The target is an RNA 2',3'-cyclic phosphodiesterase from Methanosarcinaceae, possibly a single domain of the full protein. The site is a surface of helices and neighbouring loops, where nonpolar side chains lie among charged ones, and the binder is a 63-residue helical minibinder. All structures and binding effects described here are computed, not measured.

Target sequence: MSRLFIAVDLPSSIRRELIDVLSLFEGFKLKIVSPELIHITLKFLGEVSDDMVPDIASSLDGIECMPFNANIKGVGVFSNLRSPRVVWLGAEGNFKKLHEEVETSLSKLRFDKDKREFAAHATLARIKFMPKEQMKGLLYVLDKLKDVDLGEIRVDKVLLKKSTLTPDGPVYETIHEVLLGQK

Starting binder sequence: RRSLRDIAEELFEMARRIMRAASSGSSSDNKVISFFNSSEIAAFLRHLRAIMRKFNYDDAYDQ

Folding the sequences together gives this model.
Amino acid sequence: MSRLFIAVDLPSSIRRELIDVLSLFEGFKLKIVSPELIHITLKFLGEVSDDMVPDIASSLDGIECMPFNANIKGVGVFSNLRSPRVVWLGAEGNFKKLHEEVETSLSKLRFDKDKREFAAHATLARIKFMPKEQMKGLLYVLDKLKDVDLGEIRVDKVLLKKSTLTPDGPVYETIHEVLLGQK
Amino acid sequence: RRSLRDIAEELFEMARRIMRAASSGSSSDNKVISFFNSSEIAAFLRHLRAIMRKFNYDDAYDQ
């Protein structure tokens, strides 16, 4: 069994900017995602049999999407400002098309399409509990970051990743890469 | 667009305003300060000082 997901990685230039973004949250009770683990998830597959991996990789090779430029910008929260659970970094670009191609490519393997509306983002931090005296300060920082612009990236590939939980946290391994625009 | 350095400098200025208001009793900065109660101000100032240390290794800030 392998825990798999499909993602777009961020280049090192963005990851360096993320070190500074994350430092603006220092002191808040947040579970910060390490910069090297931050990515844009296109689809989570969950636990799958290792025997399925070659078929998943072959199906992903059928993705029909041209490479595109995207802007990495904006910080916000899920679910709402009264009870934030996730701090996210936004991404603007042709991610909806890419997500649809991923869903379509995997439908023949009985992976159901996600019925929820897709919104391209990278998770920066998770919140189990925010002390009430910290909430307004957190909201103030979030407001200052809401329109931050970390710049443009080129999205030219999609990765199949395996997640392994270790005592030191999750470790990701790229087990397949799909180059966009090869068809 | 605003750089991360610009955002950090704005947060540093907020910290200075809070500290000036506490020492002088001035109400000139009261709109932002009145948004917070006293425990929230203390927590936010602690947070702002942590950010200032992260972006500046010069101890002359806030001395």

Each candidate is made from the best design so far, called the reference, and is compared with it. The starting binder is the first reference.

Q: Might the E40K candidate be expected to bind the target more poorly?

A: Yes, far poorer binding is expected. In the reference, Glu40 on the binder's third helix lies against the target's Glu133 and Lys136 and forms a salt bridge with Lys136. With lysine here, no reliable complex emerges. The charge reversal probably replaces an attraction to Lys136 with repulsion, and the mutation is dropped.

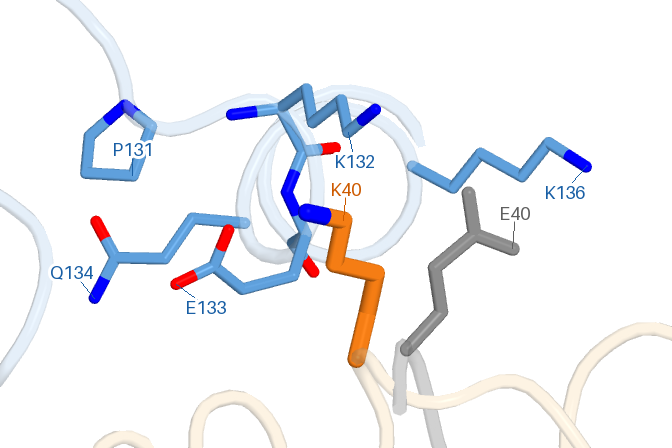
E40K laid onto the reference pose near the target's Glu133 and Lys136, with the old side chain in gray, the new one in orange and target residues in blue. In every panel, a dashed line is a polar contact in that particular model; the description keeps to bonds found in a majority of the models.

Q: Is F44L/H47F predicted to be a stronger or weaker binder than the reference?

A: Weaker. Both positions are on the third helix. The binder's Phe44 rests on the target's Gly137 and Tyr140, while His47 hydrogen-bonds to the backbone of target Leu24 and Glu26 and touches Phe25, Phe28 and Val141. The candidate's placement is uncertain. Leucine offers less flat surface, and a phenylalanine side chain cannot make histidine's hydrogen bonds, so either mutation could be responsible. Neither is kept.

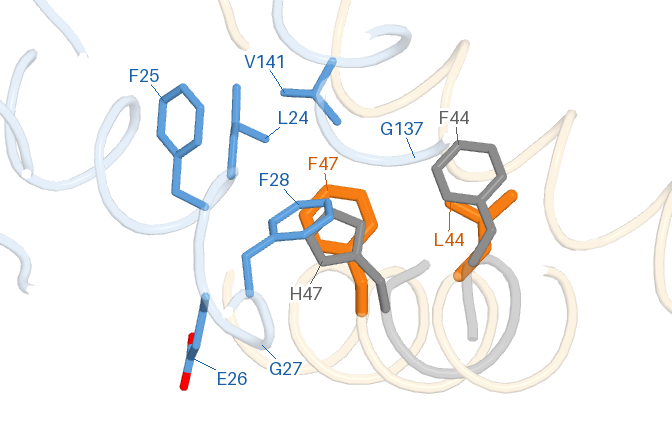
F44L/H47F with the target's Leu24 to Phe28, Gly137 and Val141.

Q: What does F36S do to the binder's predicted affinity for the target?

A: It lowers it. Phe36, in the binder loop before the third helix, covers the target's Lys136 and Gly137. Glycine has no side chain, so a broad ring can lie close to the helix there. Small, polar serine presumably leaves that patch uncovered, although the candidate has no dependable pose to confirm this. Phe36 stays.

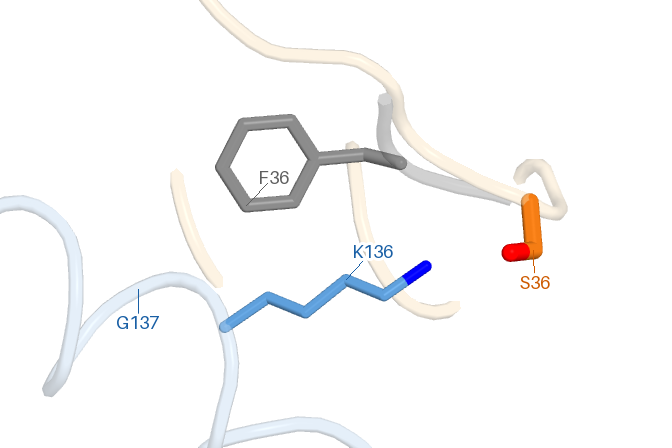
F36S laid onto the reference pose beside the target's Lys136 and Gly137.

Q: Might F35A be expected to weaken binding?

A: No; the candidate should bind better. Phe35, on the binder's second helix, leans on the target's Lys136 and hydrogen-bonds to it through its own backbone. Alanine gives up the packing but keeps the bond, and the binder's Val32 now reaches target Tyr140. Removing the ring may let this helix settle more favorably. This candidate becomes the reference.

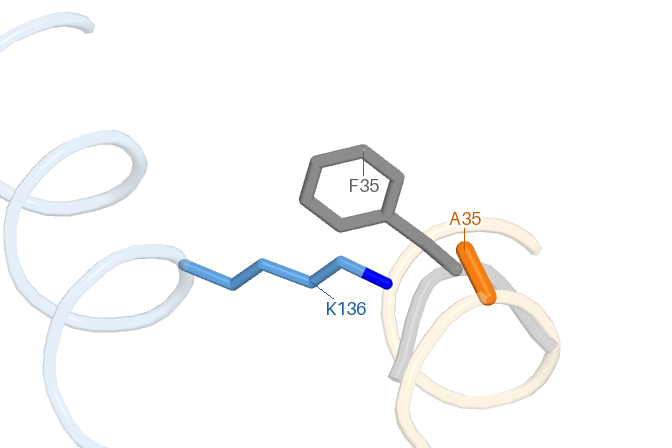
F35A next to the target's Lys136.

Q: Is A35L modelled as stronger or weaker than the new reference?

A: Neither; it is about on par. Leucine keeps the same backbone hydrogen bond to target Lys136 and adds no contact. Since alanine and leucine both serve, the earlier gain seems to come from removing phenylalanine in particular, with no strict need for a tiny residue. Ala35 is retained.

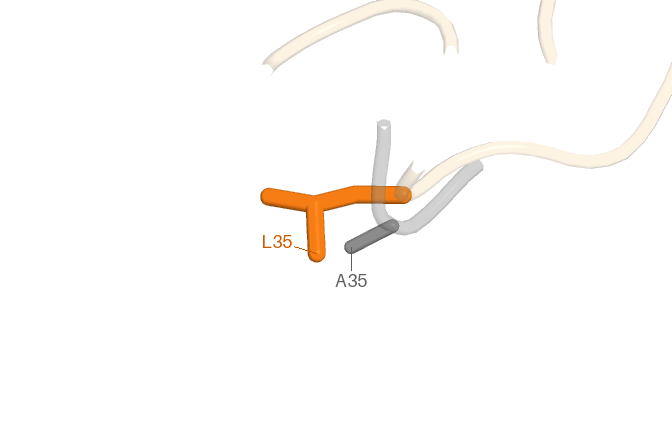
A35L, with no target residue close enough to be drawn.

Q: What does L4H do to computed affinity?

A: It lowers it. Leu4, near the start of the binder's first helix, nestles among the target's Glu17, Asp20, Val21, Val148 and Leu150. Histidine still touches the first three and hydrogen-bonds to Glu17, but loses Val148 and Leu150. Elsewhere, binder Ile7 picks up target Leu24, and binder Leu11 picks up Val141. These additions apparently do not repay putting a polar ring in a partly greasy hollow, and Leu4 remains.

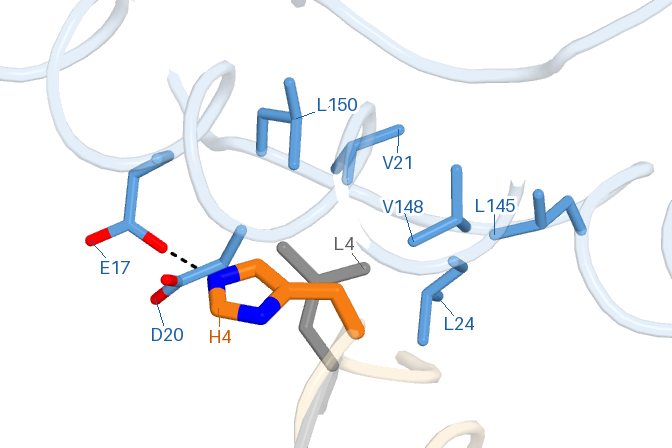
L4H among the target's Glu17, Asp20, Val21, Val148 and Leu150.

Q: Might E40R be expected to bind more poorly?

A: Yes, much poorer binding is expected. Arginine removes the salt bridge from binder Glu40 to target Lys136, and again no trustworthy pose is found. Both positive residues tried here fare alike, which suggests that pairing with Lys136 matters more than any attraction they might have to nearby Glu133. Glu40 is kept.

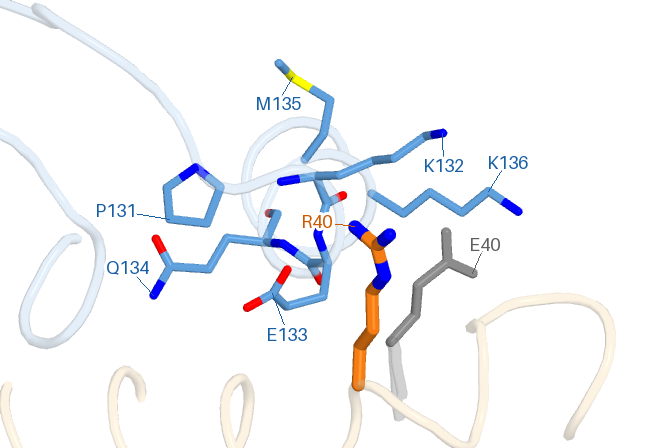
E40R laid onto the reference pose beside the target's Pro131 to Lys136.

Q: Is the A43F candidate predicted to be stronger or weaker than the reference?

A: Stronger. Ala43, on the binder's third helix, touches only the target's Glu133. Phenylalanine reaches instead to Gly27 and Phe28 in a target loop and to Gln134 on a helix. The ring probably fills space that alanine leaves empty, burying nonpolar surface beside another aromatic residue. Although binder Ala50 loses its contact with target Glu26, A43F joins F35A in the reference.

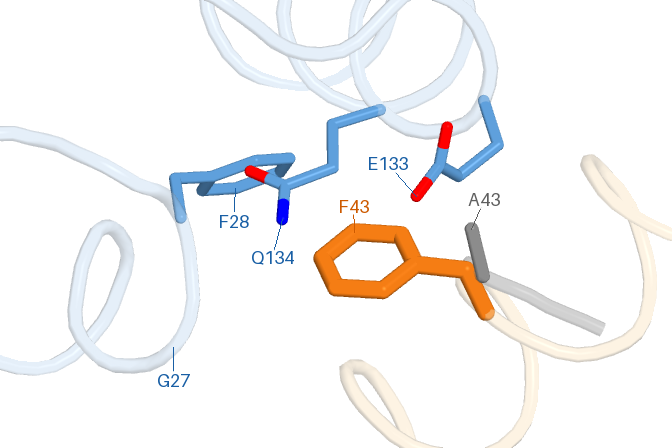
A43F with the target's Gly27, Phe28, Glu133 and Gln134.

Q: What does L11I/F44K do to predicted affinity?

A: It lowers it sharply. The binder's Leu11, on the first helix, and Phe44, on the third, both press on the target's Tyr140, and Phe44 also covers Gly137. The candidate cannot be placed with confidence. A charged lysine in this nonpolar cluster is the likelier culprit, but isoleucine's different branching could also disturb the fit, and the pair does not separate these effects. Both are discarded.

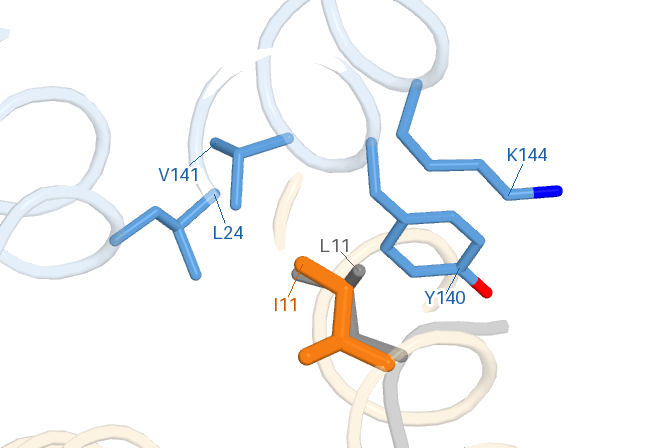
The L11I mutation with the target's Leu24, Tyr140, Val141 and Lys144.

Q: Might R2V/N56G be expected to bind more poorly?

A: No; it should bind better. Arg2, in the binder's opening loop, hydrogen-bonds to the backbone of target Lys144 and makes a backbone-to-backbone bond with Asp149. Valine loses the first bond, keeps the second and settles against Asp147 and Val148. Binder Leu11 also gains target Leu24. Position 56, in the loop after the third helix, has no lasting target contact as asparagine or glycine. Added nonpolar packing and less positive charge near Lys144 are plausible explanations, but glycine may contribute indirectly, so the credit belongs to the pair. Both enter the reference.

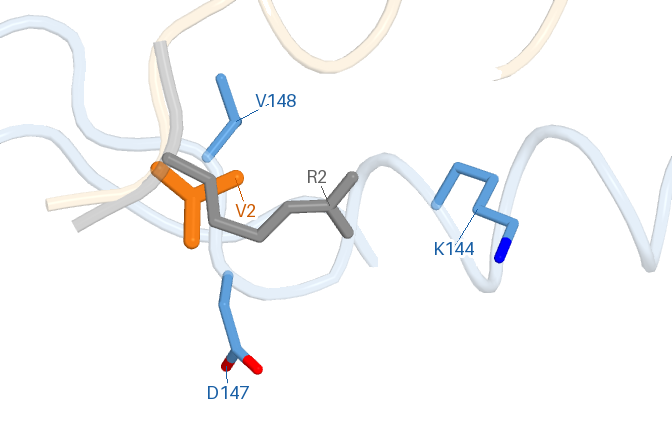
The R2V mutation near the target's Lys144, Asp147 and Val148.

Q: Is F55H a stronger or weaker binder in the predictions?

A: Weaker. Phe55, at the end of the binder's third helix, lies across the target's Asp20 and Leu24. Histidine exchanges those contacts for a hydrogen bond to Ser23, while binder Phe44 gains target Val141. As at position 4, a new hydrogen bond seems a poor trade for nonpolar packing. The reference keeps Phe55.

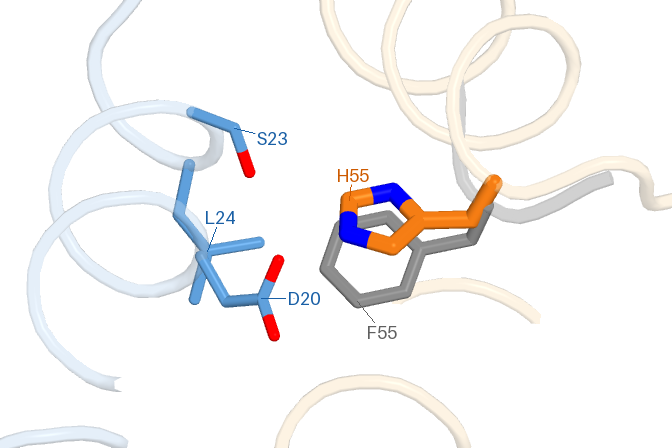
F55H beside the target's Asp20, Ser23 and Leu24.

Q: What does S39A do to modelled affinity?

A: Nothing meaningful; it holds steady. Ser39, early in the binder's third helix, only grazes the target's Glu133, and alanine does the same. Binder Arg1 gains a contact with target Asp149, to no evident benefit. The serine hydroxyl appears dispensable, but with no improvement the reference is unchanged.

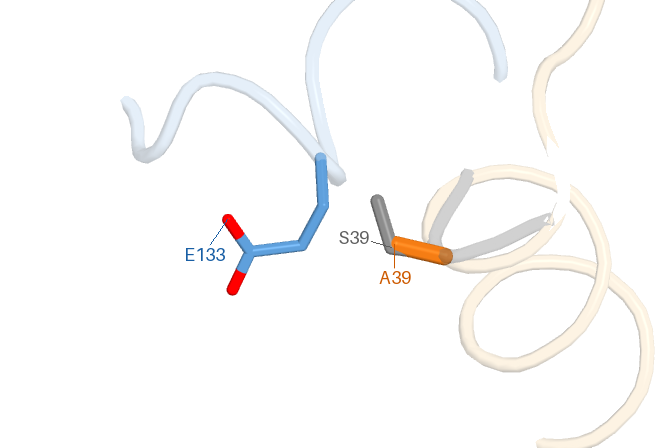
S39A near the target's Glu133.

Q: Might M14W be expected to weaken binding?

A: Yes, and by a large margin. Met14, on the binder's first helix, touches the target's Tyr140, and so does tryptophan. Binder Phe44 gains target Phe28 and Val141, while binder Leu11 loses Leu24. These shifts do not explain so large a drop, though a bulky, rigid ring may crowd a space that flexible methionine fits. Met14 stays.

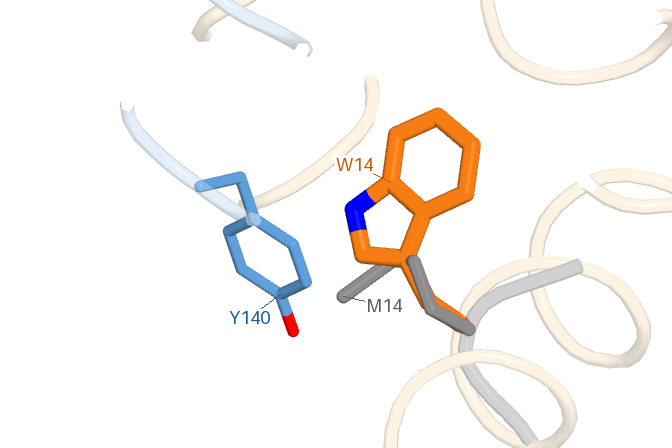
M14W next to the target's Tyr140.

Q: Is F43Y computed to be stronger or weaker than the reference?

A: Weaker. The binder's Phe43 contacts the target's Gly27, Phe28 and Gln134. Tyrosine keeps Gln134 but leaves the two loop residues for Glu133, the residue that alanine touches from this position. Binder Arg1 also gains target Asp149. The added hydroxyl may fit poorly against the loop, pulling the ring from the patch that seems to favor phenylalanine. Phe43 is retained.

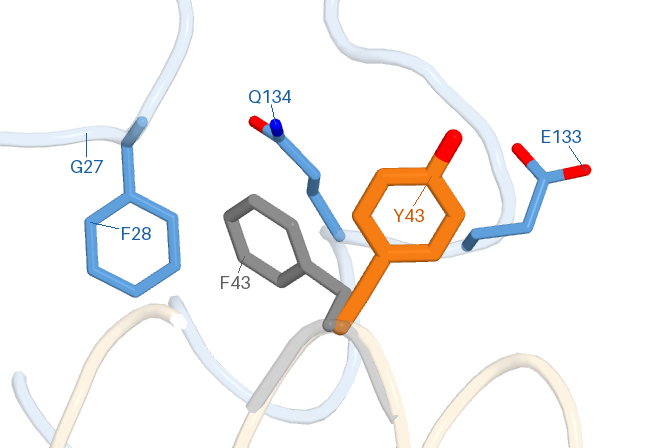
F43Y with the target's Gly27, Phe28, Glu133 and Gln134.

Q: What does S39I do to the binder's predicted affinity?

A: It lowers it. Isoleucine packs against the target's Glu133, which serine hardly reaches. Binder Leu4 gains target Val148 and binder Lys54 gains Glu26, but Leu11 loses target Leu24. Since serine and alanine are both tolerated, a bulky nonpolar group may crowd the glutamate or shield its charge from water. The mutation is not adopted.

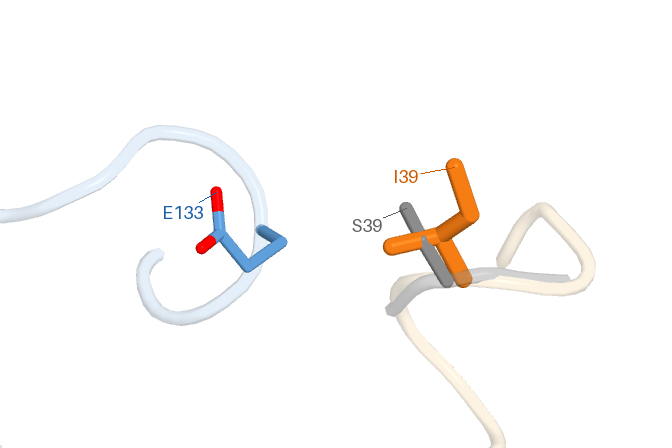
S39I beside the target's Glu133.

The best design overall carries R2V/F35A/A43F/N56G. It is predicted to bind far better than the starting binder, and its interface is modelled with confidence.

Final binder sequence: RVSLRDIAEELFEMARRIMRAASSGSSSDNKVISAFNSSEIAFFLRHLRAIMRKFGYDDAYDQ

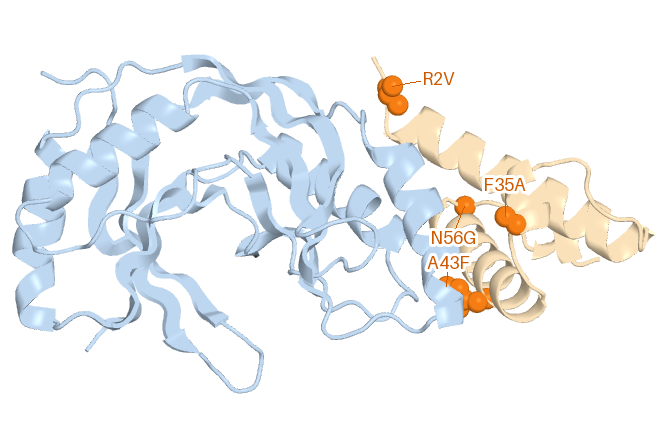
The whole final complex, with the target in pale blue, the binder in pale orange and the side chains that differ from the start as orange spheres.

The predictions favor a largely nonpolar binder face held by a few well-placed polar bonds. On the binder, Leu11, Met14, Val32 and Phe44 gather around the target's Tyr140, Phe36 covers Gly137, and Phe43 reaches Gly27 and Phe28. Binder Leu4 sits by target Val21, Val2 and Ile7 by Val148, and Ile51 and Phe55 by Leu24. Val2, Phe44 and His47 are supported only by paired mutations, so their individual worth is less certain.

Among polar contacts, the predictions most clearly favor keeping binder Glu40 opposite target Lys136. The final model also has binder His47 bonded to the backbone of target Leu24 and Glu26, and untested salt bridges from binder Glu10 to target Lys144 and from binder Lys54 to target Glu26. Binder position 35 works through its backbone and accepts alanine or leucine, while position 39 suits a small residue.

What the predictions disfavor in the binder is positive charge at 40, tryptophan at 14, serine at 36, histidine at 4 or 55, phenylalanine at 35, tyrosine at 43 and isoleucine at 39.